The target is a heme NO-binding domain-containing protein from Pseudoalteromonas.

Target sequence: MKGIIFTNFADFIGEAFGLVVWQNVLDATALEADGSYVGTMTYSDSEFMTLFSSACEHCQRDPIQMQLEFGRWLFPTLFSKSPAAVKLIDNLKEFLFSIDTIVHVEVKKLDPEAKTPSLNCVEIDENTLCIDYLSSRGMGYLAKGLIEGAANHFEQKANVIITPSDNPEKFKLVVTLHD

Starting minibinder: PSLVDAMVFYFKVMQFLERARKKEEAIENGEYSGRTKEQLERELEELKRDHRRDMRETLRERQRERERAQ

Predicted complex (target, then binder):
């Protein structure tokens, strides 16, 4: 998981619960990185899950609710720092497809023979998208929160349903747009 | 891949494309802003190298996730 997720989680906890709470989480949590995260580095998913669980305990917040709140906060934070070309996108459907397209194109530049699974974002009908993805156990609601934050940013109403699979790390997001 | 990681990667790619485009235009237009053409060309190549490293790291993470899911 990219270090920018860790630094944004620290900022989110500090804003929502206070900087003292964040320090208490770090002090109480045995972490490999000692709580000093660099946004450009990569850290383990398990380290984030340990930190996240400790934050939920200290904040007395349900882990699903914390994921949703963090995701809703995170989207506008990331989008505000995006370049002008990204800011021209004005709807959720176009945004989700652009992620899949750009990731695929950039991977192909490094390895033209790459058999990379994309996000697998598929339009089921005019108002319904299906996204297949892999996630660590218990973090599927962060993705839901991100999509909800994106929908809110674009001033669109969206219903996001998470459907688990036989593989506990494999999820399906069904995004329904409402008029 | 995780939607979270894909979204973060998307924003990083879009930032790279804008920075690279601006440097390429500056070099083409002779707009060196107190640097030599060679300095700007080095900065552009370093930017491209850093981007390729990030892409390779992303590919390795996606491969590890696939292996864990099987």
């Amino acid at each position: 998981m990219k270090g920018i997720i860790f630094t944004n989680f620290a900022d989110f906890i500090g804003e929502a619960f206070g900087l003292v709470v964040w320090q208490n989480v770090l002090d109480a949590t045995a972490l490999e990185a000692d709580g000093s995260y660099v946004g450009t580095m990569t850290y383990s998913d398990s380290e984030f899950m340990t930190l996240f669980s400790s934050a939920c305990e200290h904040c007395q917040r349900d882990p699903i609710q914390m994921q949703l709140e963090f995701g809703r906060w995170l989207f506008p934070t990331l989008f505000s720092k995006s370049p002008a070309a990204v800011k021209l996108i004005d709807n959720l459907k176009e945004f989700l497809f652009s992620i899949d397209t750009i990731v695929h194109v950039e991977v192909k530049k490094l390895d033209p023979e790459a058999k990379t699974p994309s996000l697998n974002c598929v339009e089921i009908d005019e108002n319904t998208l299906c996204i297949d993805y892999l996630s660590s156990r218990g973090m599927g609601y962060l993705a839901k929160g991100l999509i909800e934050g994106a929908a809110n940013h674009f001033e669109q109403k969206a219903n996001v349903i998470i459907t688990p699979s036989d593989n506990p790390e494999k999820f399906k997001l069904v995004v329904t747009l409402h008029d | 891949p995780s939607l979270v990681d894909a979204m973060v990667f998307y924003f990083k790619v879009m930032q790279f494309l804008e920075r690279a485009r601006k440097k390429e235009e500056a070099i083409e237009n002779g707009e060196y802003s107190g640097r030599t053409k060679e300095q700007l060309e080095r900065e552009l190549e370093e930017l491209k190298r850093d981007h390729r490293r990030d892409m390779r790291e992303t590919l390795r993470e996606r491969q590890r996730e696939r292996e864990r899911a099987q």

All structures and effects on binding here are a prediction model's estimates, not measurements.

The first mutant has leucine in place of Met7 and lysine in place of Arg68. Met7, in the binder's first helix, lies against target Phe75, Phe95, Ile99 and Leu146; Arg68, in the second, grazes target Glu169. I'd call the pair neutral for predicted binding, so the start remains the working design. Leu7 keeps those contacts except Phe75, and Lys68 finds no lasting partner. Leucine seems an adequate hydrophobic stand-in.

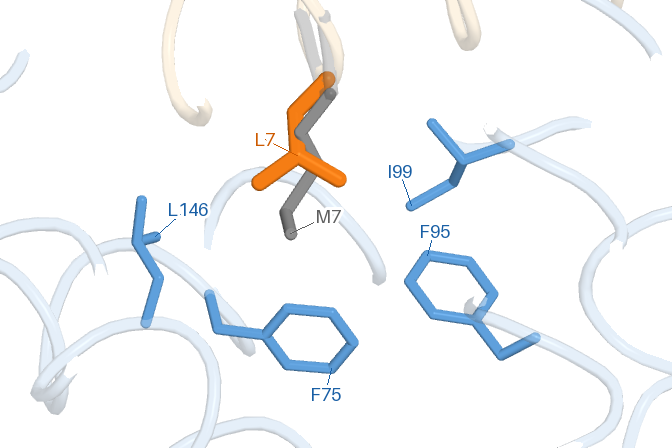
Leucine in place of Met7 beside target Phe75, Phe95, Ile99 and Leu146, with the old side chain gray, the new orange and target residues blue. Dashes in these pictures mark polar contacts in a single prediction; a bond that most other predictions lack is treated as absent in the text.

Next is arginine in place of Leu17, a first-helix residue with no consistent target contact. The predicted affinity flag reads up, and Arg17 enters the working design. It forms a salt bridge with target Glu106, which probably outweighs the nearby positive charge of target Lys109 and the loss of binder His51's hydrogen bond to that glutamate.

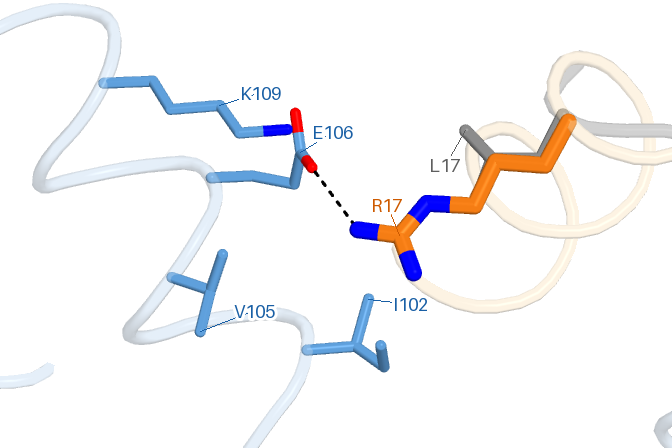
Arginine in place of Leu17, near target Glu106 and Lys109.

Glycine in place of Leu3 comes with asparagine in place of Phe11. Both sit in the first helix, Leu3 against target Leu119, Ala143 and Ile147, and Phe11 against target Leu78, Phe79, Ser82 and Phe95. This form is predicted to perform far worse than the working design and is dropped. The model cannot place it reliably on the target. Losing two hydrophobic anchors is the likely cause, though their shares cannot be separated.

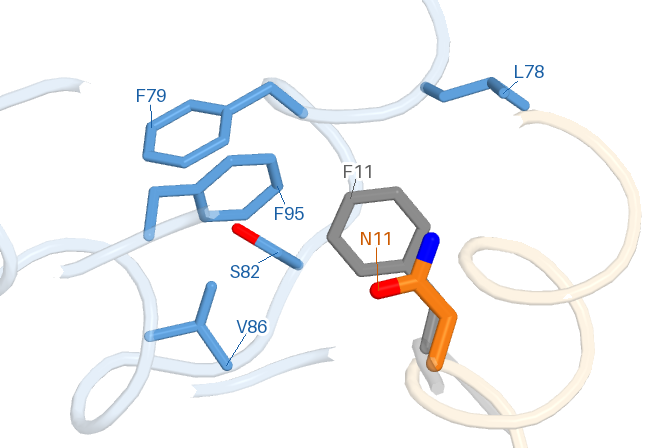
Asparagine in place of Phe11, overlaid on the earlier design's pose, with target Leu78, Phe79 and Phe95.

Lysine goes in place of Val13, which touches target Ile102 and Glu106 from the first helix. The substitution is a predicted loss for binding, and valine stays. Lys13 keeps both neighbors and forms a salt bridge with Glu106, but sits near target Lys109. Repulsion, or extra length at a site suited to a compact residue, may cancel the benefit.

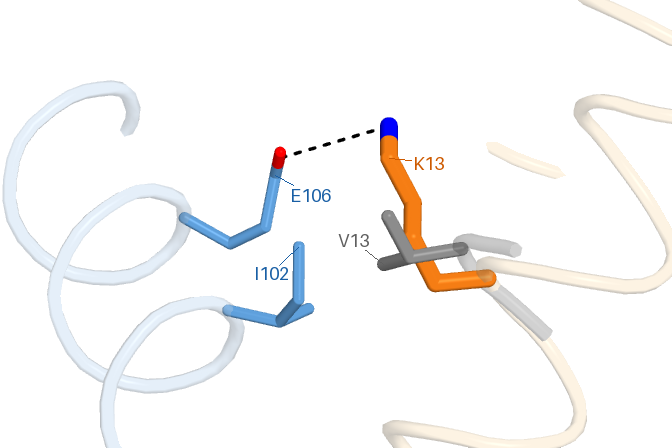
Lysine in place of Val13, with target Ile102 and Glu106.

Another mutant has leucine in place of the same Val13 and isoleucine in place of Met55, a second-helix neighbor of target Leu110. I'd call this pair a loser for modelled binding, and neither is kept. Leu13 additionally reaches target Val103, while Ile55 adds target Glu106 and Val107. These extra contacts do not explain the decline. Position 13 may dislike larger side chains, but Ile55 could equally be responsible.

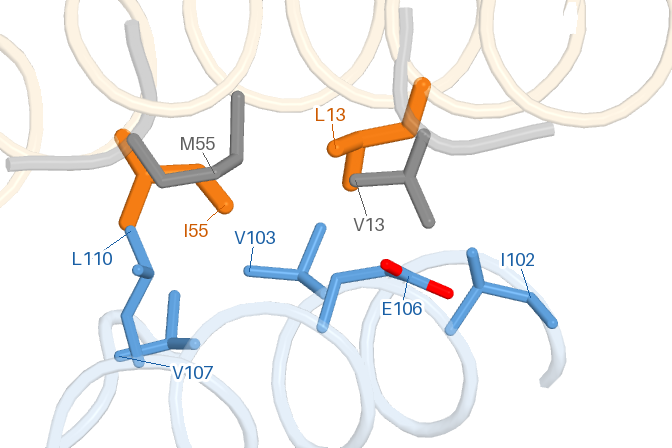
Leucine in place of Val13 and isoleucine in place of Met55, with target Val103, Glu106, Val107 and Leu110.

Phenylalanine goes in place of Tyr10, whose ring extends from the first helix among target Val86, Phe95, Ile99 and Ile102, with a hydrogen bond to target Ser98. The computed affinity flag is flat, so tyrosine remains. Phe10 preserves the packing without the hydrogen bond, suggesting that the ring matters more than the hydroxyl.

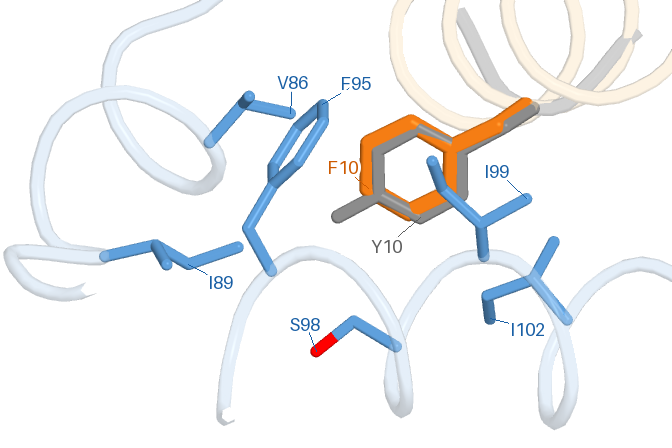
Phenylalanine in place of Tyr10, among target Val86, Phe95, Ser98 and Ile102.

Proline in place of Arg17 is paired with methionine in place of Ala69. Arg17 bridges to target Glu106, while Ala69, at the end of the second helix, brushes target Asn167 and Glu169. Against the target, this form is expected to perform worse than the working design, and it is set aside. Met69 meets target Asp132, Tyr133, Leu134 and Lys170, but Pro17 has no stable partner. The missing salt bridge and proline's tendency to disrupt helices plausibly outweigh the added contacts.

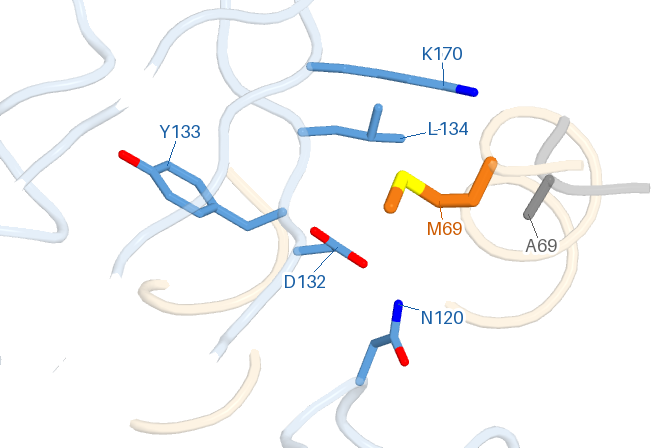
Methionine in place of Ala69, with the old binder overlaid on the new pose, near target Tyr133, Leu134 and Lys170.

The first helix next takes leucine in place of Val4 and asparagine in place of Gln15. Val4 touches target Ile5, Leu142 and Leu146, and Gln15 hydrogen-bonds to the backbone of target Lys81. The pair is a predicted gain for binding, and both are carried forward. Leu4 rests against Ile5 and Leu146, while Asn15 only skims target Lys81, Ser82 and Pro83. The contacts offer no clear explanation; leucine's greater bulk or helix preference may help, but neither substitution is tested alone.

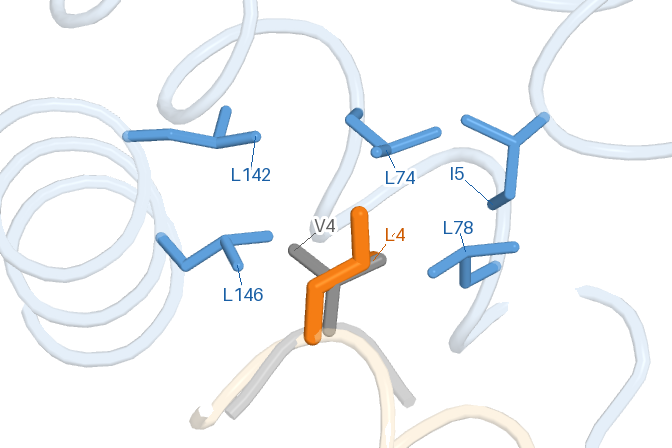
Leucine in place of Val4, near target Ile5, Leu142 and Leu146.

Threonine goes in place of Glu57, a second-helix residue salt-bridged to target Lys2. I'd call it neutral for predicted binding, and glutamate stays. Thr57 makes no persistent contact, so that salt bridge appears to contribute little.

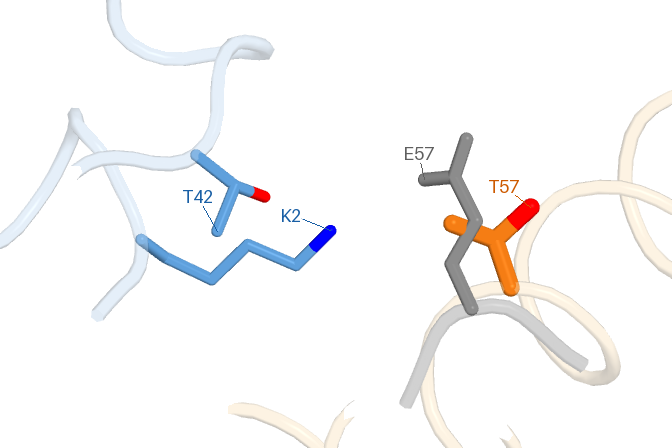
Threonine in place of Glu57, with target Lys2 and Thr42.

Tryptophan in place of Phe11 accompanies leucine in place of Met14. Phe11 occupies the patch around target Leu78, Phe79 and Phe95; Met14, a turn along, touches target Pro83, Val86 and Ile102. The predicted affinity flag is sharply down, and the mutant is discarded. Both new residues keep their neighbors, and Trp11 adds a hydrogen bond to target Ser82, leaving the drop unexplained by contacts. The larger ring or the branched leucine may fit poorly.

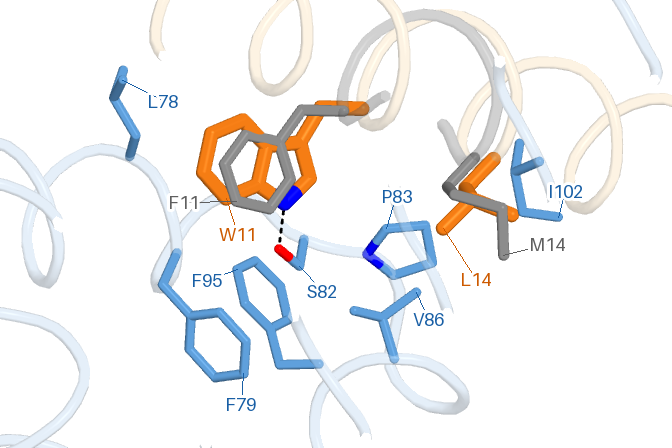
Tryptophan in place of Phe11 and leucine in place of Met14, with target Phe79, Ser82, Pro83 and Phe95.

The second helix takes tryptophan in place of Arg62, which has no regular target partner, and tyrosine in place of Arg66, which grazes target Thr116 and Pro117. This form is predicted to bind better than the working design and replaces it. Trp62 lies against target Val103 and Val107, Tyr66 meets Pro117, and binder Pro1 gains a backbone hydrogen bond with target Leu134. Aromatic rings probably cover this nonpolar surface better than arginines, though the credit belongs to the pair.

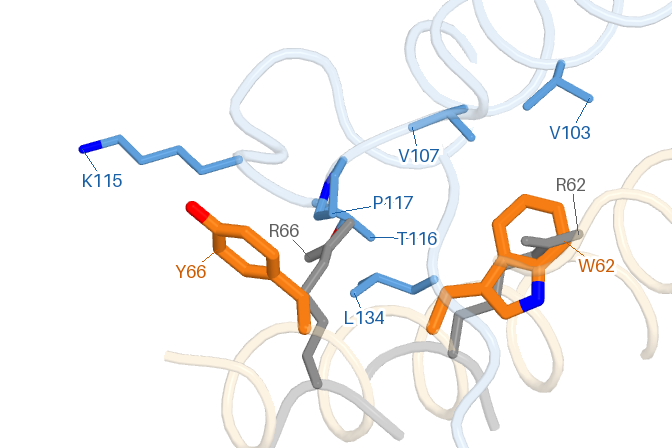
Tryptophan in place of Arg62 and tyrosine in place of Arg66, with target Val103, Val107 and Pro117.

Valine in place of Ser2 comes with arginine in place of Asp5. Ser2, in the binder's opening loop, pairs its backbone with target Leu134 and hydrogen-bonds to target Arg137, which also forms a salt bridge with first-helix Asp5. The substitutions are a large loss for computed binding and are not kept. Val2 touches target Tyr133 and Leu134 without those hydrogen bonds, Arg5 bridges to target Asp45, and binder Pro1 loses its backbone bond. The new salt bridge apparently cannot replace the original polar network.

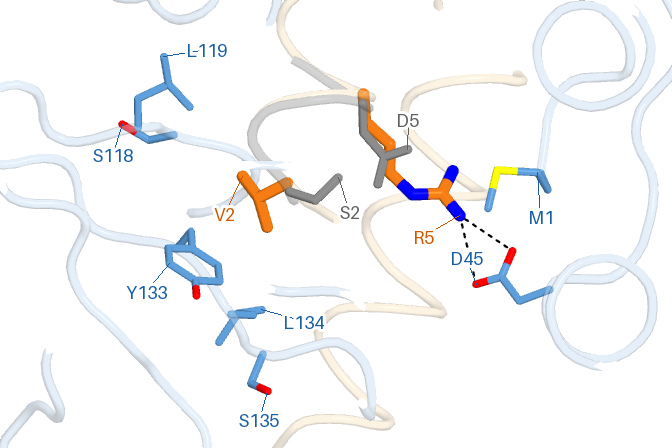
Valine in place of Ser2 and arginine in place of Asp5, with target Asp45, Tyr133 and Leu134.

Methionine in place of Pro1 is combined with phenylalanine in place of Tyr10. Pro1 touches target Ser118 and bonds to the Leu134 backbone, while Tyr10 still sits by target Phe95 and Ile99. I'd call the combination neutral for modelled binding, leaving the working design unchanged. Binder Met1 keeps the backbone bond and adds target Val103, Pro117 and Leu119, and Phe10 retains the ring's contacts. Losses elsewhere, including binder Glu65's hydrogen bond to target Ser136, may offset the additions.

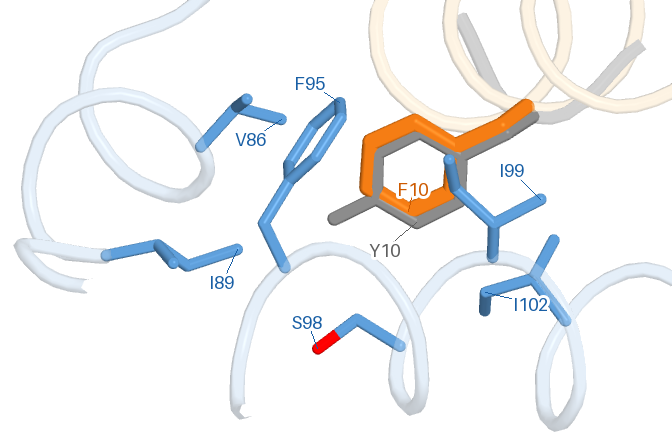
Phenylalanine in place of Tyr10, with target Phe95, Ser98, Ile99 and Ile102.

Aspartate goes in place of Glu18, which meets target Pro83 from the first helix. The predicted affinity flag reads flat, and glutamate is retained. Asp18 still reaches the proline, so the extra length seems unimportant.

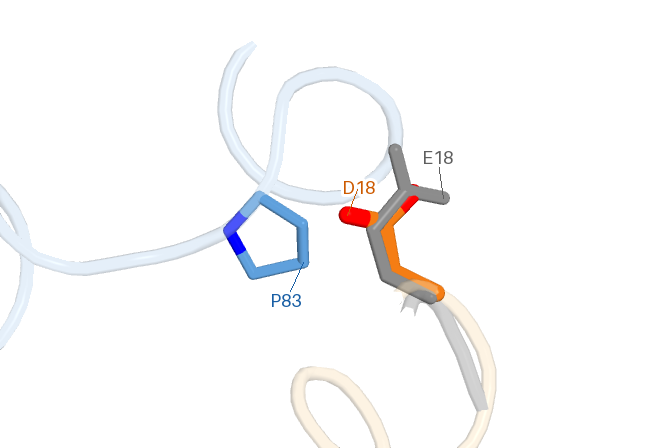
Aspartate in place of Glu18, beside target Pro83.

Tyrosine goes in place of Gln63, a second-helix residue in slight contact with target Thr116. This form is expected to perform on a par with the working design and is not adopted. Tyr63 settles against Thr116, but binder Trp62 loses target Val107, possibly an even trade.

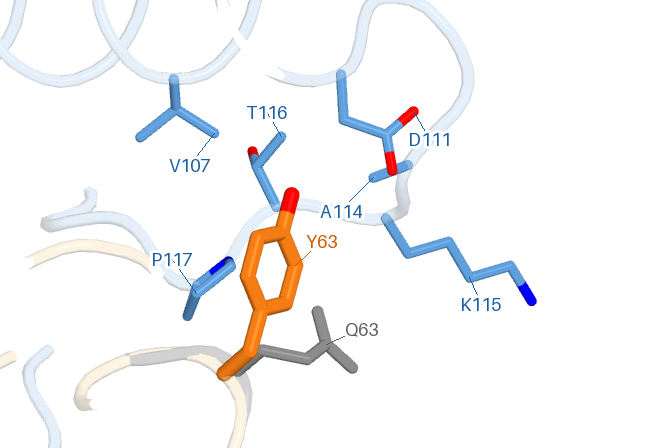
Tyrosine in place of Gln63, near target Val107 and Thr116.

Valine goes in place of Phe9, a first-helix residue lying against target Val103 and Glu106. The substitution is binding-neutral in the prediction, so phenylalanine stays. Val9 only just reaches Val103, suggesting that this ring is dispensable.

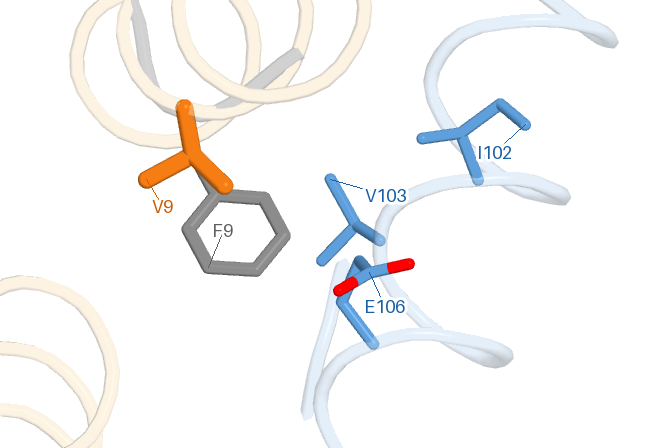
Valine in place of Phe9, with target Ile102, Val103 and Glu106.

The best design of the series carries Leu4, Asn15, Arg17, Trp62 and Tyr66. Its interface is modelled with confidence, and it is predicted to bind far better than the start.

Final sequence: PSLLDAMVFYFKVMNFRERARKKEEAIENGEYSGRTKEQLERELEELKRDHRRDMRETLREWQREYERAQ

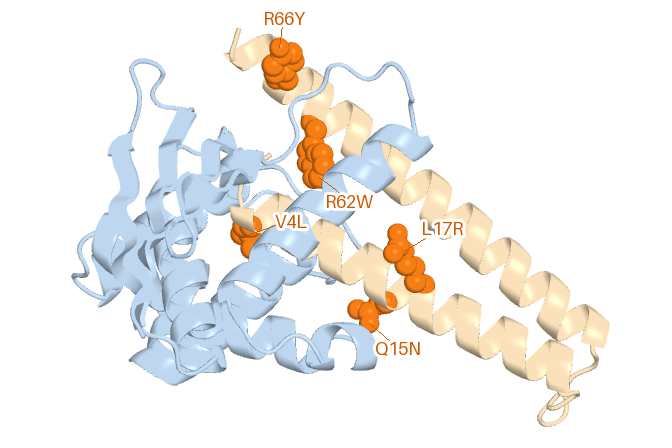
The whole final complex, with the target pale blue, the binder pale orange and side chains that differ from the start as orange spheres.

The predictions favor a hydrophobic face on the binder's first helix, built from Leu3, Leu4, methionine or leucine at 7, tyrosine or phenylalanine at 10, Phe11, a compact Val13 and Met14. Around it they favor specific polar partners: backbone bonds from binder positions 1 and 2 to target Leu134, Ser2 and Asp5 facing target Arg137, and Arg17 facing target Glu106. On the second helix, they prefer aromatics at 62 and 66, covering target Val103, Val107 and Pro117. Binder positions 9, 18, 57 and 63 tolerate the substitutions tried.

The predictions argue against stripping the hydrophobic side chains from 3 and 11 together, reshaping 11 and 14 together, enlarging 13, putting proline at 17, or disrupting the polar pair at 2 and 5. Extra contacts alone do not reliably improve predicted binding.